Student: The target is a bacterial death domain-containing protein: MPAVVVANEWVETARLFGDPENVITDALRNYSIEQCQQRINQAVAQITGYKQQYHCDYKHFHRAIQIDESFLTQIEAQNPLWEEDTMEWEYWLEEQQVWLNRLGDILRR

The starting nanobody, numbered sequentially, is: EVQLLESGGGLVQAGDSLRLSCAASGRTFSIWLVGWFRQAPGKEREFVAAINWLIDITYYADSVKGRFTISRDNAKNTVYLQMNSLKPEDTAIYYCAAQELAKRGPYSDPRAYAYWGQGTQVTVSS

Structure prediction before any mutation:
């Protein structure tokens, strides 16, 4: 396991609040939770934008562009970059799930 | 280090159904796509179906659309290929494969898949 050196002034700052090892560990845990939440929130915002733009969730969109010719025709006319949007919409759904999984791992510690 | 183990192959008659399973183990958090490929004697390995491990979006080769269904059981880390209305031309060794999240490639390209199972034989008699 790799070790990380923490400067003495930060160890002394941590000592103000309790045992330094526990304080530093708790701070890293809380920081990590916040970072995961930020990335989840970013993904949710992007996904919500695509749901509003296309008036459906991705599962319905993915199926409809394959089987509904009138839906695809409308999409091609109104959203000429829809294929790029599809790739980005999938990316954000994947990102949301990745960060939810990582958050879950941290919370179980 | 993802391990994939296929099961469910066998000998069936045309029109029958068969369900293949692919159990994933090891570092399953690193998986992006799980796909099924098949190889008949004397032919190149061909794409059958794939499922996005994270979001359950599916992809199918034209030759199997409407007959095959790919699905996932999250609790068991297992992917299924339900094969209905089987035809003699479906006879092949079926392989389960996985793409890494860190190295995403086309879903239909076998070279994009980092991990492969040993294969399971499906034989459809007329």
């Amino acid at each position: 396991m790799p070790a990380v050196v923490v400067a003495n002034e930060w160890v002394e700052t941590a000592r103000l609040f309790g045992d330094p090892e526990n304080v530093i560990t708790d701070a890293l845990r809380n920081y990590s939770i916040e970072q995961c939440q930020q990335r989840i929130n970013q993904a949710v915002a992007q996904i919500t934008g695509y749901k509003q733009q296309y008036h459906c969730d991705y599962k319905h969109f993915h199926r409809a562009i394959q089987i509904d010719e009138s839906f695809l025709t409308q999409i091609e006319a109104q959203n000429p970059l829809w294929e790029e949007d599809t790739m980005e919409w999938e990316y954000w759904l994947e990102e949301q799930q990745v960060w939810l999984n990582r958050l879950g791992d941290i919370l179980r510690r | 280090e993802v391990q994939l183990l296929e099961s469910g192959g066998g000998l069936v008659q045309a029109g029958d159904s068969l369900r293949l399973s692919c159990a994933a183990s090891g570092r399953t958090f690193s998986i992006w796509l799980v796909g099924w490929f098949r190889q008949a004697p004397g032919k190149e390995r061909e794409f059958v179906a794939a499922i996005n491990w994270l979001i359950d979006i599916t992809y199918y080769a034209d030759s199997v659309k409407g007959r095959f269904t790919i699905s996932r059981d999250n609790a068991k880390n297992t992917v299924y290929l339900q094969m209905n209305s089987l035809k003699p031309e479906d006879t092949a060794i079926y392989y389960c494969a996985a793409q890494e999240l860190a190295k995403r490639g086309p879903y239909s390209d076998p070279r994009a898949y980092a991990y492969w199972g040993q294969g399971t034989q499906v034989t459809v008699s007329s």

Tutor: All structures and binding effects here are model predictions, not experimental findings.

Student: What does Y to L at position 59 do, in the binder's CDR2?

Tutor: Y59 rests against the target's H62 and hydrogen-bonds to its E90. With leucine, predicted binding is sharply reduced, and no reliable pose emerges. Losing both the ring and the hydroxyl may leave H62 poorly covered and E90 without a polar partner.

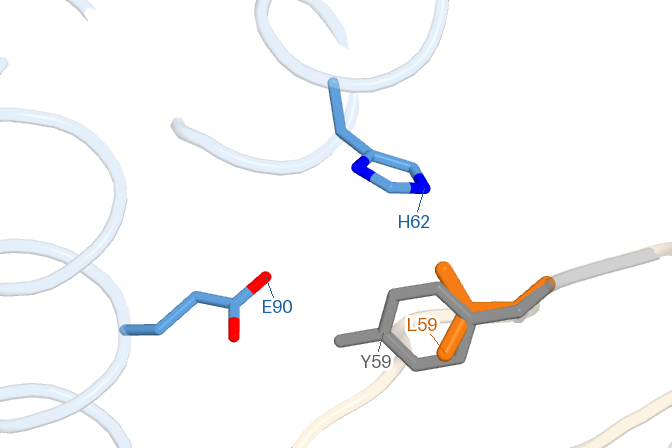
Y to L at position 59, laid onto the earlier pose, with the old side chain gray, the new one orange and the target's H62 and E90 blue. The close-ups each come from a single predicted structure, whose polar contacts are dashed; the text counts only contacts that most of the models share.

Student: And T to E at position 58?

Tutor: The binder's T58 hydrogen-bonds to the target's H62 through its backbone. The edit is predicted to stabilize the complex, so this mutant becomes the template, the design that further edits build on. The backbone bond stays. Elsewhere, binder L54 reaches target V98, Y59 packs against E90 and R104 gains a salt bridge with E95, while W32 loses its hydrogen bond to E94. The glutamate adds no contact itself, so the benefit may be indirect.

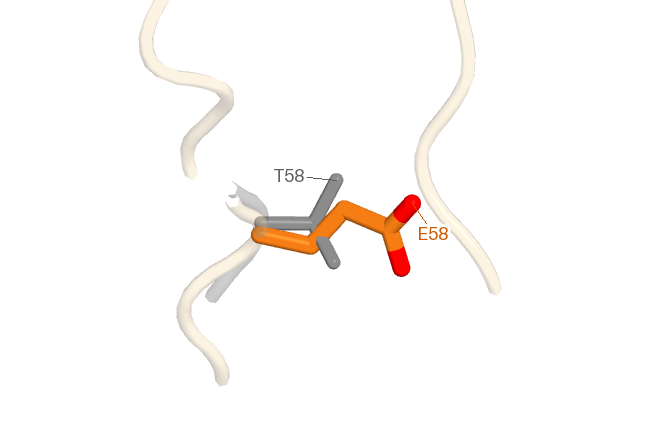
T to E at position 58, with no target residue near enough to draw.

Student: What about W to R at position 32, in CDR1?

Tutor: W32 lies against the target's E94. Predicted binding is improved, and R32 joins the template. It keeps that packing and forms salt bridges with target E90 and E94, while the binder's R104 settles against target Y91. A long, positive side chain probably suits this acidic helix face better than a neutral ring.

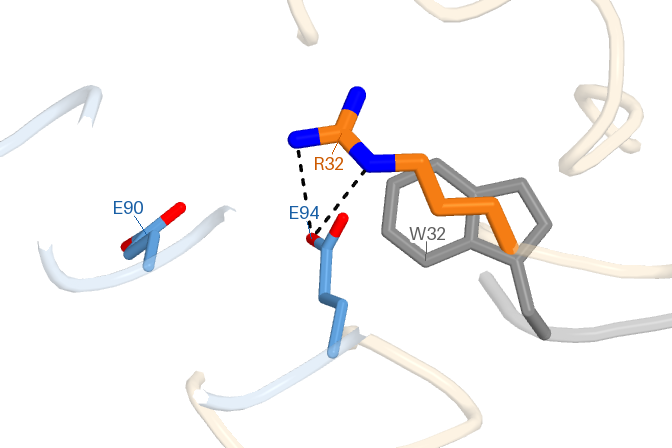
W to R at position 32, with target E90 and E94.

Student: Suppose we make L to V at position 54, in CDR2.

Tutor: L54 touches the target's E94 and Q97. Predicted binding is essentially unchanged, and the template keeps leucine. Valine covers the same residues, and the neighboring I55 picks up target E90. A shorter nonpolar side chain seems sufficient.

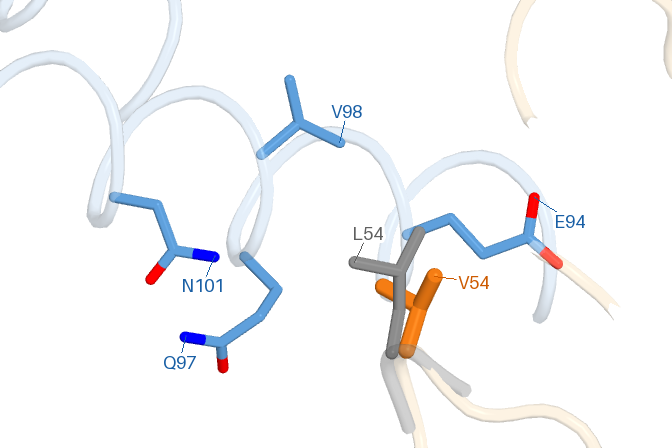
L to V at position 54, with target E94, Q97, V98 and N101.

Student: How about L to F at position 54, I to D at 55 and R to K at 104 together?

Tutor: On the target, L54 meets E94 and Q97, and I55 meets L93 and E94. R104, in CDR3, lies on Y91 and forms salt bridges with E94 and E95. The combination is predicted to destabilize the complex severely, leaving no dependable pose. Aspartate would put a negative charge beside a leucine and a glutamate, a plausible cost, but the edits cannot be judged separately.

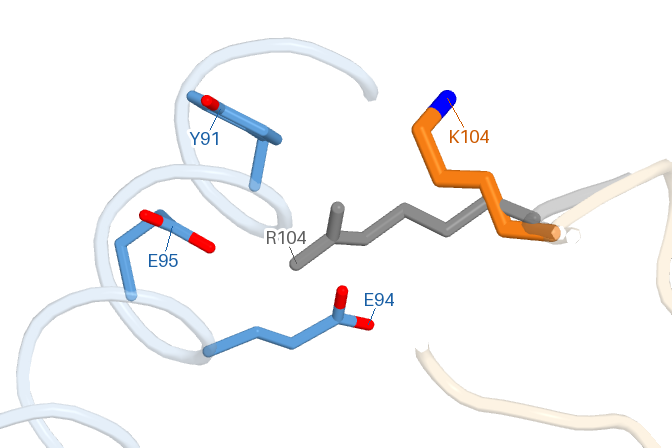
R to K at position 104, laid onto the earlier pose, with target Y91, E94 and E95.

Student: What happens with R to E at position 111?

Tutor: This CDR3 arginine has no lasting contact with the target. Predicted binding stays about level, and the template stands. Glutamate makes no steady contact either, which probably explains why reversing the charge matters so little.

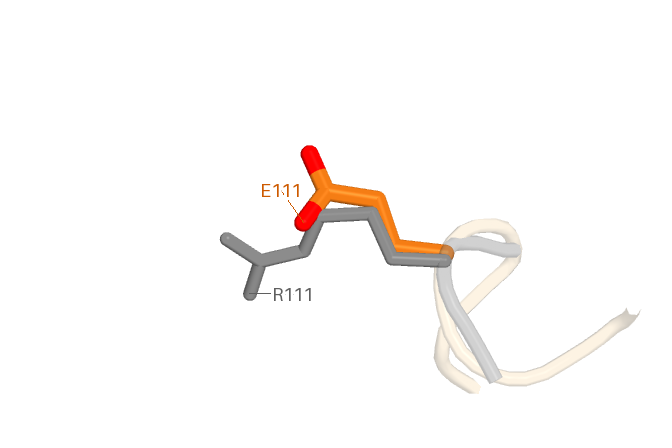
R to E at position 111, with no target residue close enough to show.

Student: And Y to Q at position 59?

Tutor: The binder's Y59 now packs against target H62 and E90, and hydrogen-bonds to E90. Predicted binding is about the same, so tyrosine stays. Glutamine only grazes target H62 and Q66, and the binder loses E58's backbone bond and L101's contact with V98. However, binder Y107 now hydrogen-bonds to E90, and both it and I55 pack there. That may compensate, as may R32, which the leucine mutant lacks.

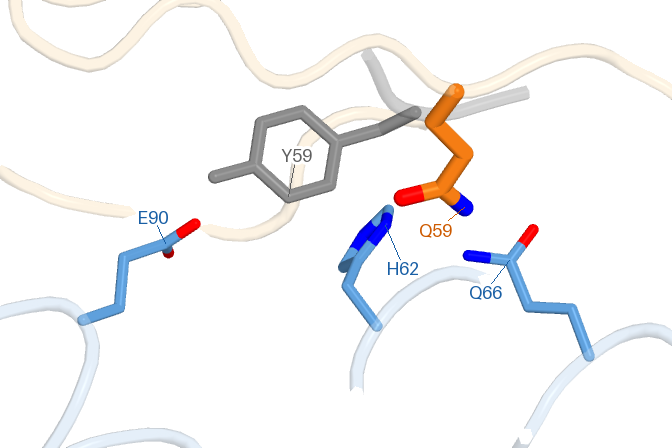
Y to Q at position 59, with target H62, Q66 and E90.

Student: What does R to Y at position 104 do?

Tutor: R104 packs against the target's Y91 and pairs with its E94 and E95. Here predicted binding is reduced, and the edit is dropped. Tyrosine merely brushes E94. A neutral ring cannot replace the salt bridges, which is the likely cost.

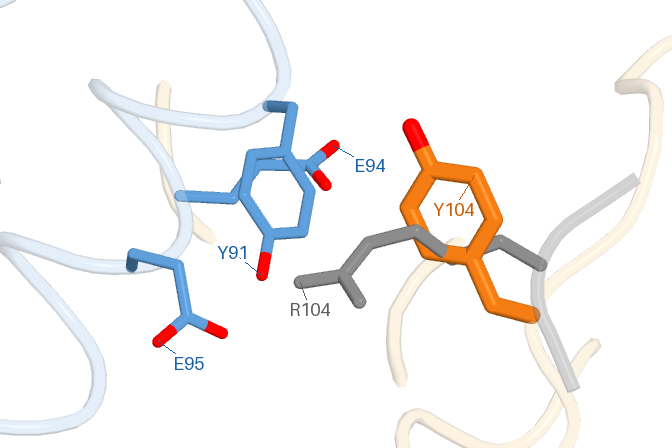
R to Y at position 104, with target Y91, E94 and E95.

Student: Take I to L at position 31, P to R at 106 and R to E at 111.

Tutor: I31 is in CDR1, the others are in CDR3, and none touches the target consistently. The mutant leaves predicted binding much as it is and is not kept. The new residues also make no steady contacts, so these positions appear peripheral.

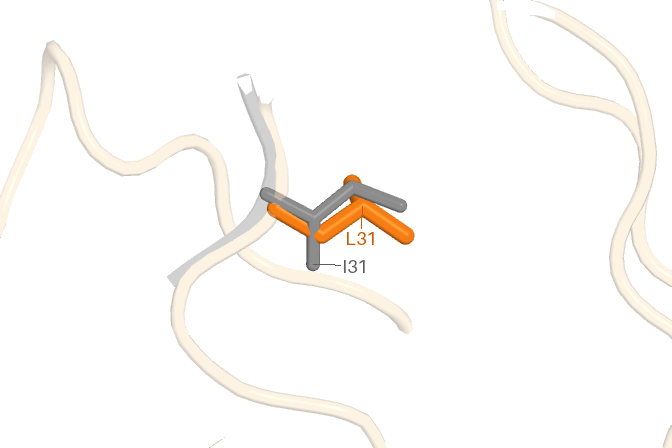
I to L at position 31, with no target residue within drawing range.

Student: What about R to G at position 32, E to Y at 58 and Y to H at 59?

Tutor: R32 forms salt bridges with target E90 and E94, E58's backbone bonds to H62, and Y59 contacts H62 and E90. Predicted binding is greatly reduced. The backbone bond survives, and histidine still packs on H62 and bonds to E90, but glycine hardly reaches E94. Binder I55 also leaves E94, while N52 gains a bond to E90 and K65 meets Q66. Losing the arginine's salt bridges is a likely cause, though this mutant does not isolate it.

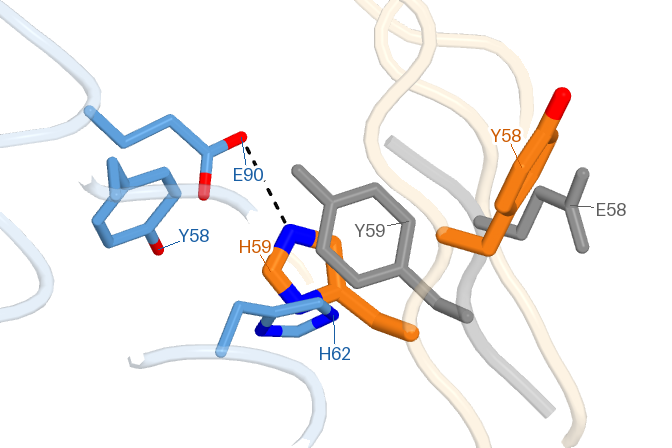
Y to H at position 59 and E to Y at 58, with the target's Y58, H62 and E90.

Student: And E to H at position 58 alone?

Tutor: The binder's E58 holds target H62 through its backbone. There is no appreciable change in predicted binding, and glutamate remains. Histidine makes the same bond, suggesting that negative charge is not required here. The contacts do not explain why threonine fares less well.

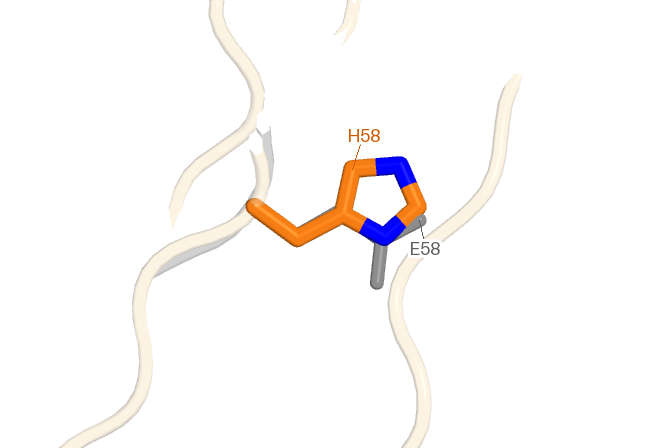
E to H at position 58, with no target residue near enough to appear.

Student: How does the binder take L to H at position 54, I to Y at 55 and I to H at 57?

Tutor: These CDR2 residues form a nonpolar strip: L54 on target E94 and Q97, I55 on L93 and E94, and I57 on Y58, K59 and H62. Together the edits are predicted to destabilize the complex strongly, and no trustworthy pose is found. Bulkier, more polar rings may fit poorly against the helices, but no single edit can be blamed.

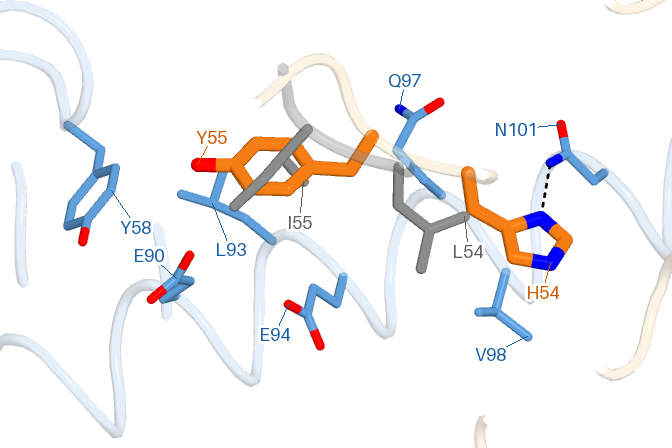
L to H at position 54 and I to Y at 55, with target Y58, E90, L93, E94, Q97, V98 and N101.

Student: What of W to V at position 53, L to V at 54 and P to R at 106?

Tutor: Of these, only L54 steadily touches the target, at E94 and Q97. Predicted binding is improved, and all three edits enter the template. V54 keeps those contacts, V53 and R106 make no steady ones, and binder I55 gains target E90. That gain also appears with V54 alone, where predicted binding is unchanged, so the contacts do not explain the improvement.

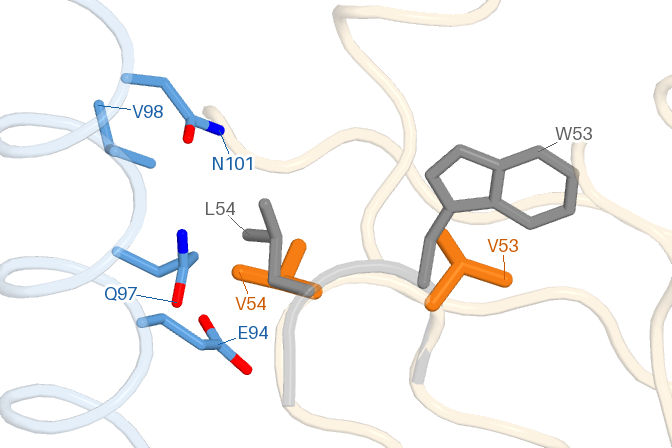
L to V at position 54 and W to V at 53, with target E94, Q97, V98 and N101.

Student: Consider N to P at position 52, Y to T at 59 and R to K at 104.

Tutor: N52, in CDR2, hydrogen-bonds to target E94. Y59 contacts H62 and E90, and R104 engages Y91, E94 and E95. This mutant shows a large drop in predicted binding and is set aside. Lysine preserves arginine's contacts, but proline scarcely meets E94 and threonine only skims H62. Binder Y107 bonds to E90, while I55 loses it. The missing CDR2 contacts may be responsible, although lysine is not cleared.

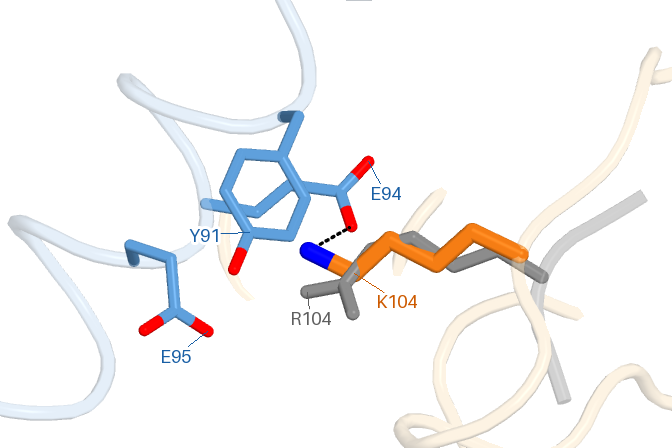
R to K at position 104, with target Y91, E94 and E95.

Student: And R to K at position 32?

Tutor: R32 packs against the target's E94 and bridges to both E90 and E94. Lysine is predicted to destabilize the complex, so arginine stays. K32 holds E94 but loses E90, and the binder's R104 loses Y91 and its salt bridge with E94. Charge alone seems insufficient: arginine's broad guanidinium group probably spans the glutamates better.

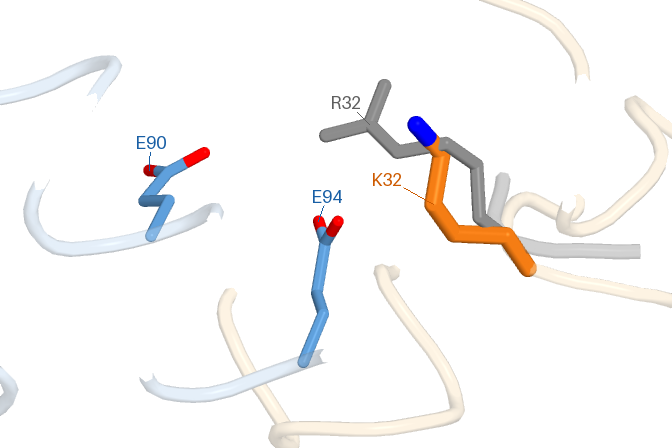
R to K at position 32, with target E90 and E94.

Student: What does R to I at position 104 do?

Tutor: R104 again rests on target Y91 and pairs with E94 and E95. With isoleucine, predicted binding is reduced, and the template is retained. Packing on Y91 survives, but the salt bridges vanish. As with tyrosine, the missing positive charge is the likely reason.

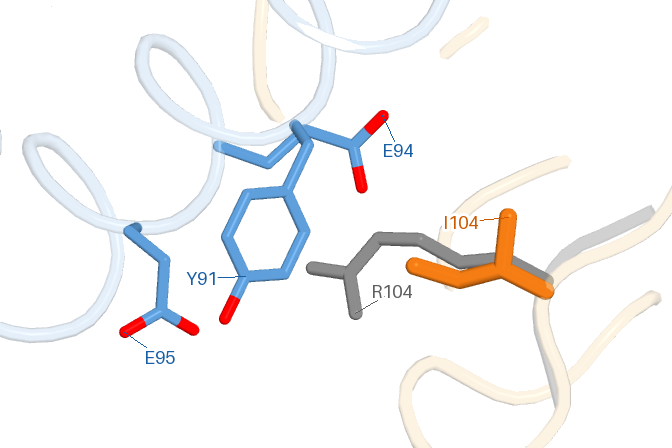
R to I at position 104, with target Y91, E94 and E95.

Student: Which design comes out best overall?

Tutor: The template carrying R32, V53, V54, E58 and R106: EVQLLESGGGLVQAGDSLRLSCAASGRTFSIRLVGWFRQAPGKEREFVAAINVVIDIEYYADSVKGRFTISRDNAKNTVYLQMNSLKPEDTAIYYCAAQELAKRGRYSDPRAYAYWGQGTQVTVSS

Its predicted binding is greatly improved over the start, and its interface is modelled with confidence.

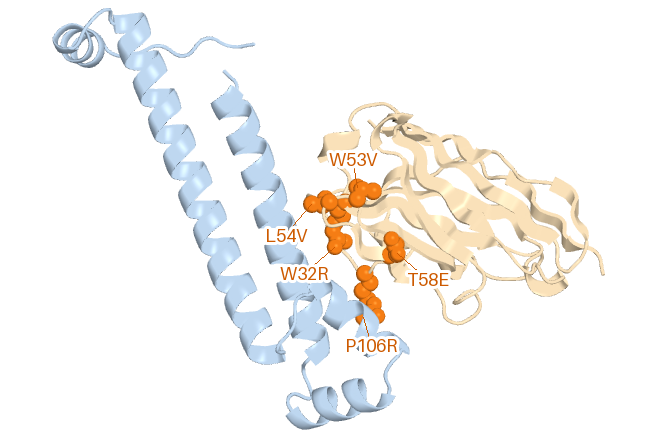
The final complex, with the target pale blue, the binder pale orange and the side chains that differ from the start as orange spheres.

Student: So what does this target want from a binder?

Tutor: The predictions favor arginines at binder positions 32 and 104, facing the target's acidic E90, E94 and E95, with N52 also bonding to E94. They favor aliphatic side chains at 54, 55 and 57, against the target's Q97, L93 and Y58 respectively, while binder L101 covers E94 and V98. The backbones of binder D56 and E58 bond to target K59 and H62, and histidine serves equally at 58. Tyrosine at binder 59 links H62 and E90, though glutamine is tolerated.

The predictions argue against leucine at 59, lysine at 32 and neutral residues at 104. Rings or negative charge in the nonpolar CDR2 strip, glycine at 32 and proline at 52 also look risky, though that evidence comes only from combined edits.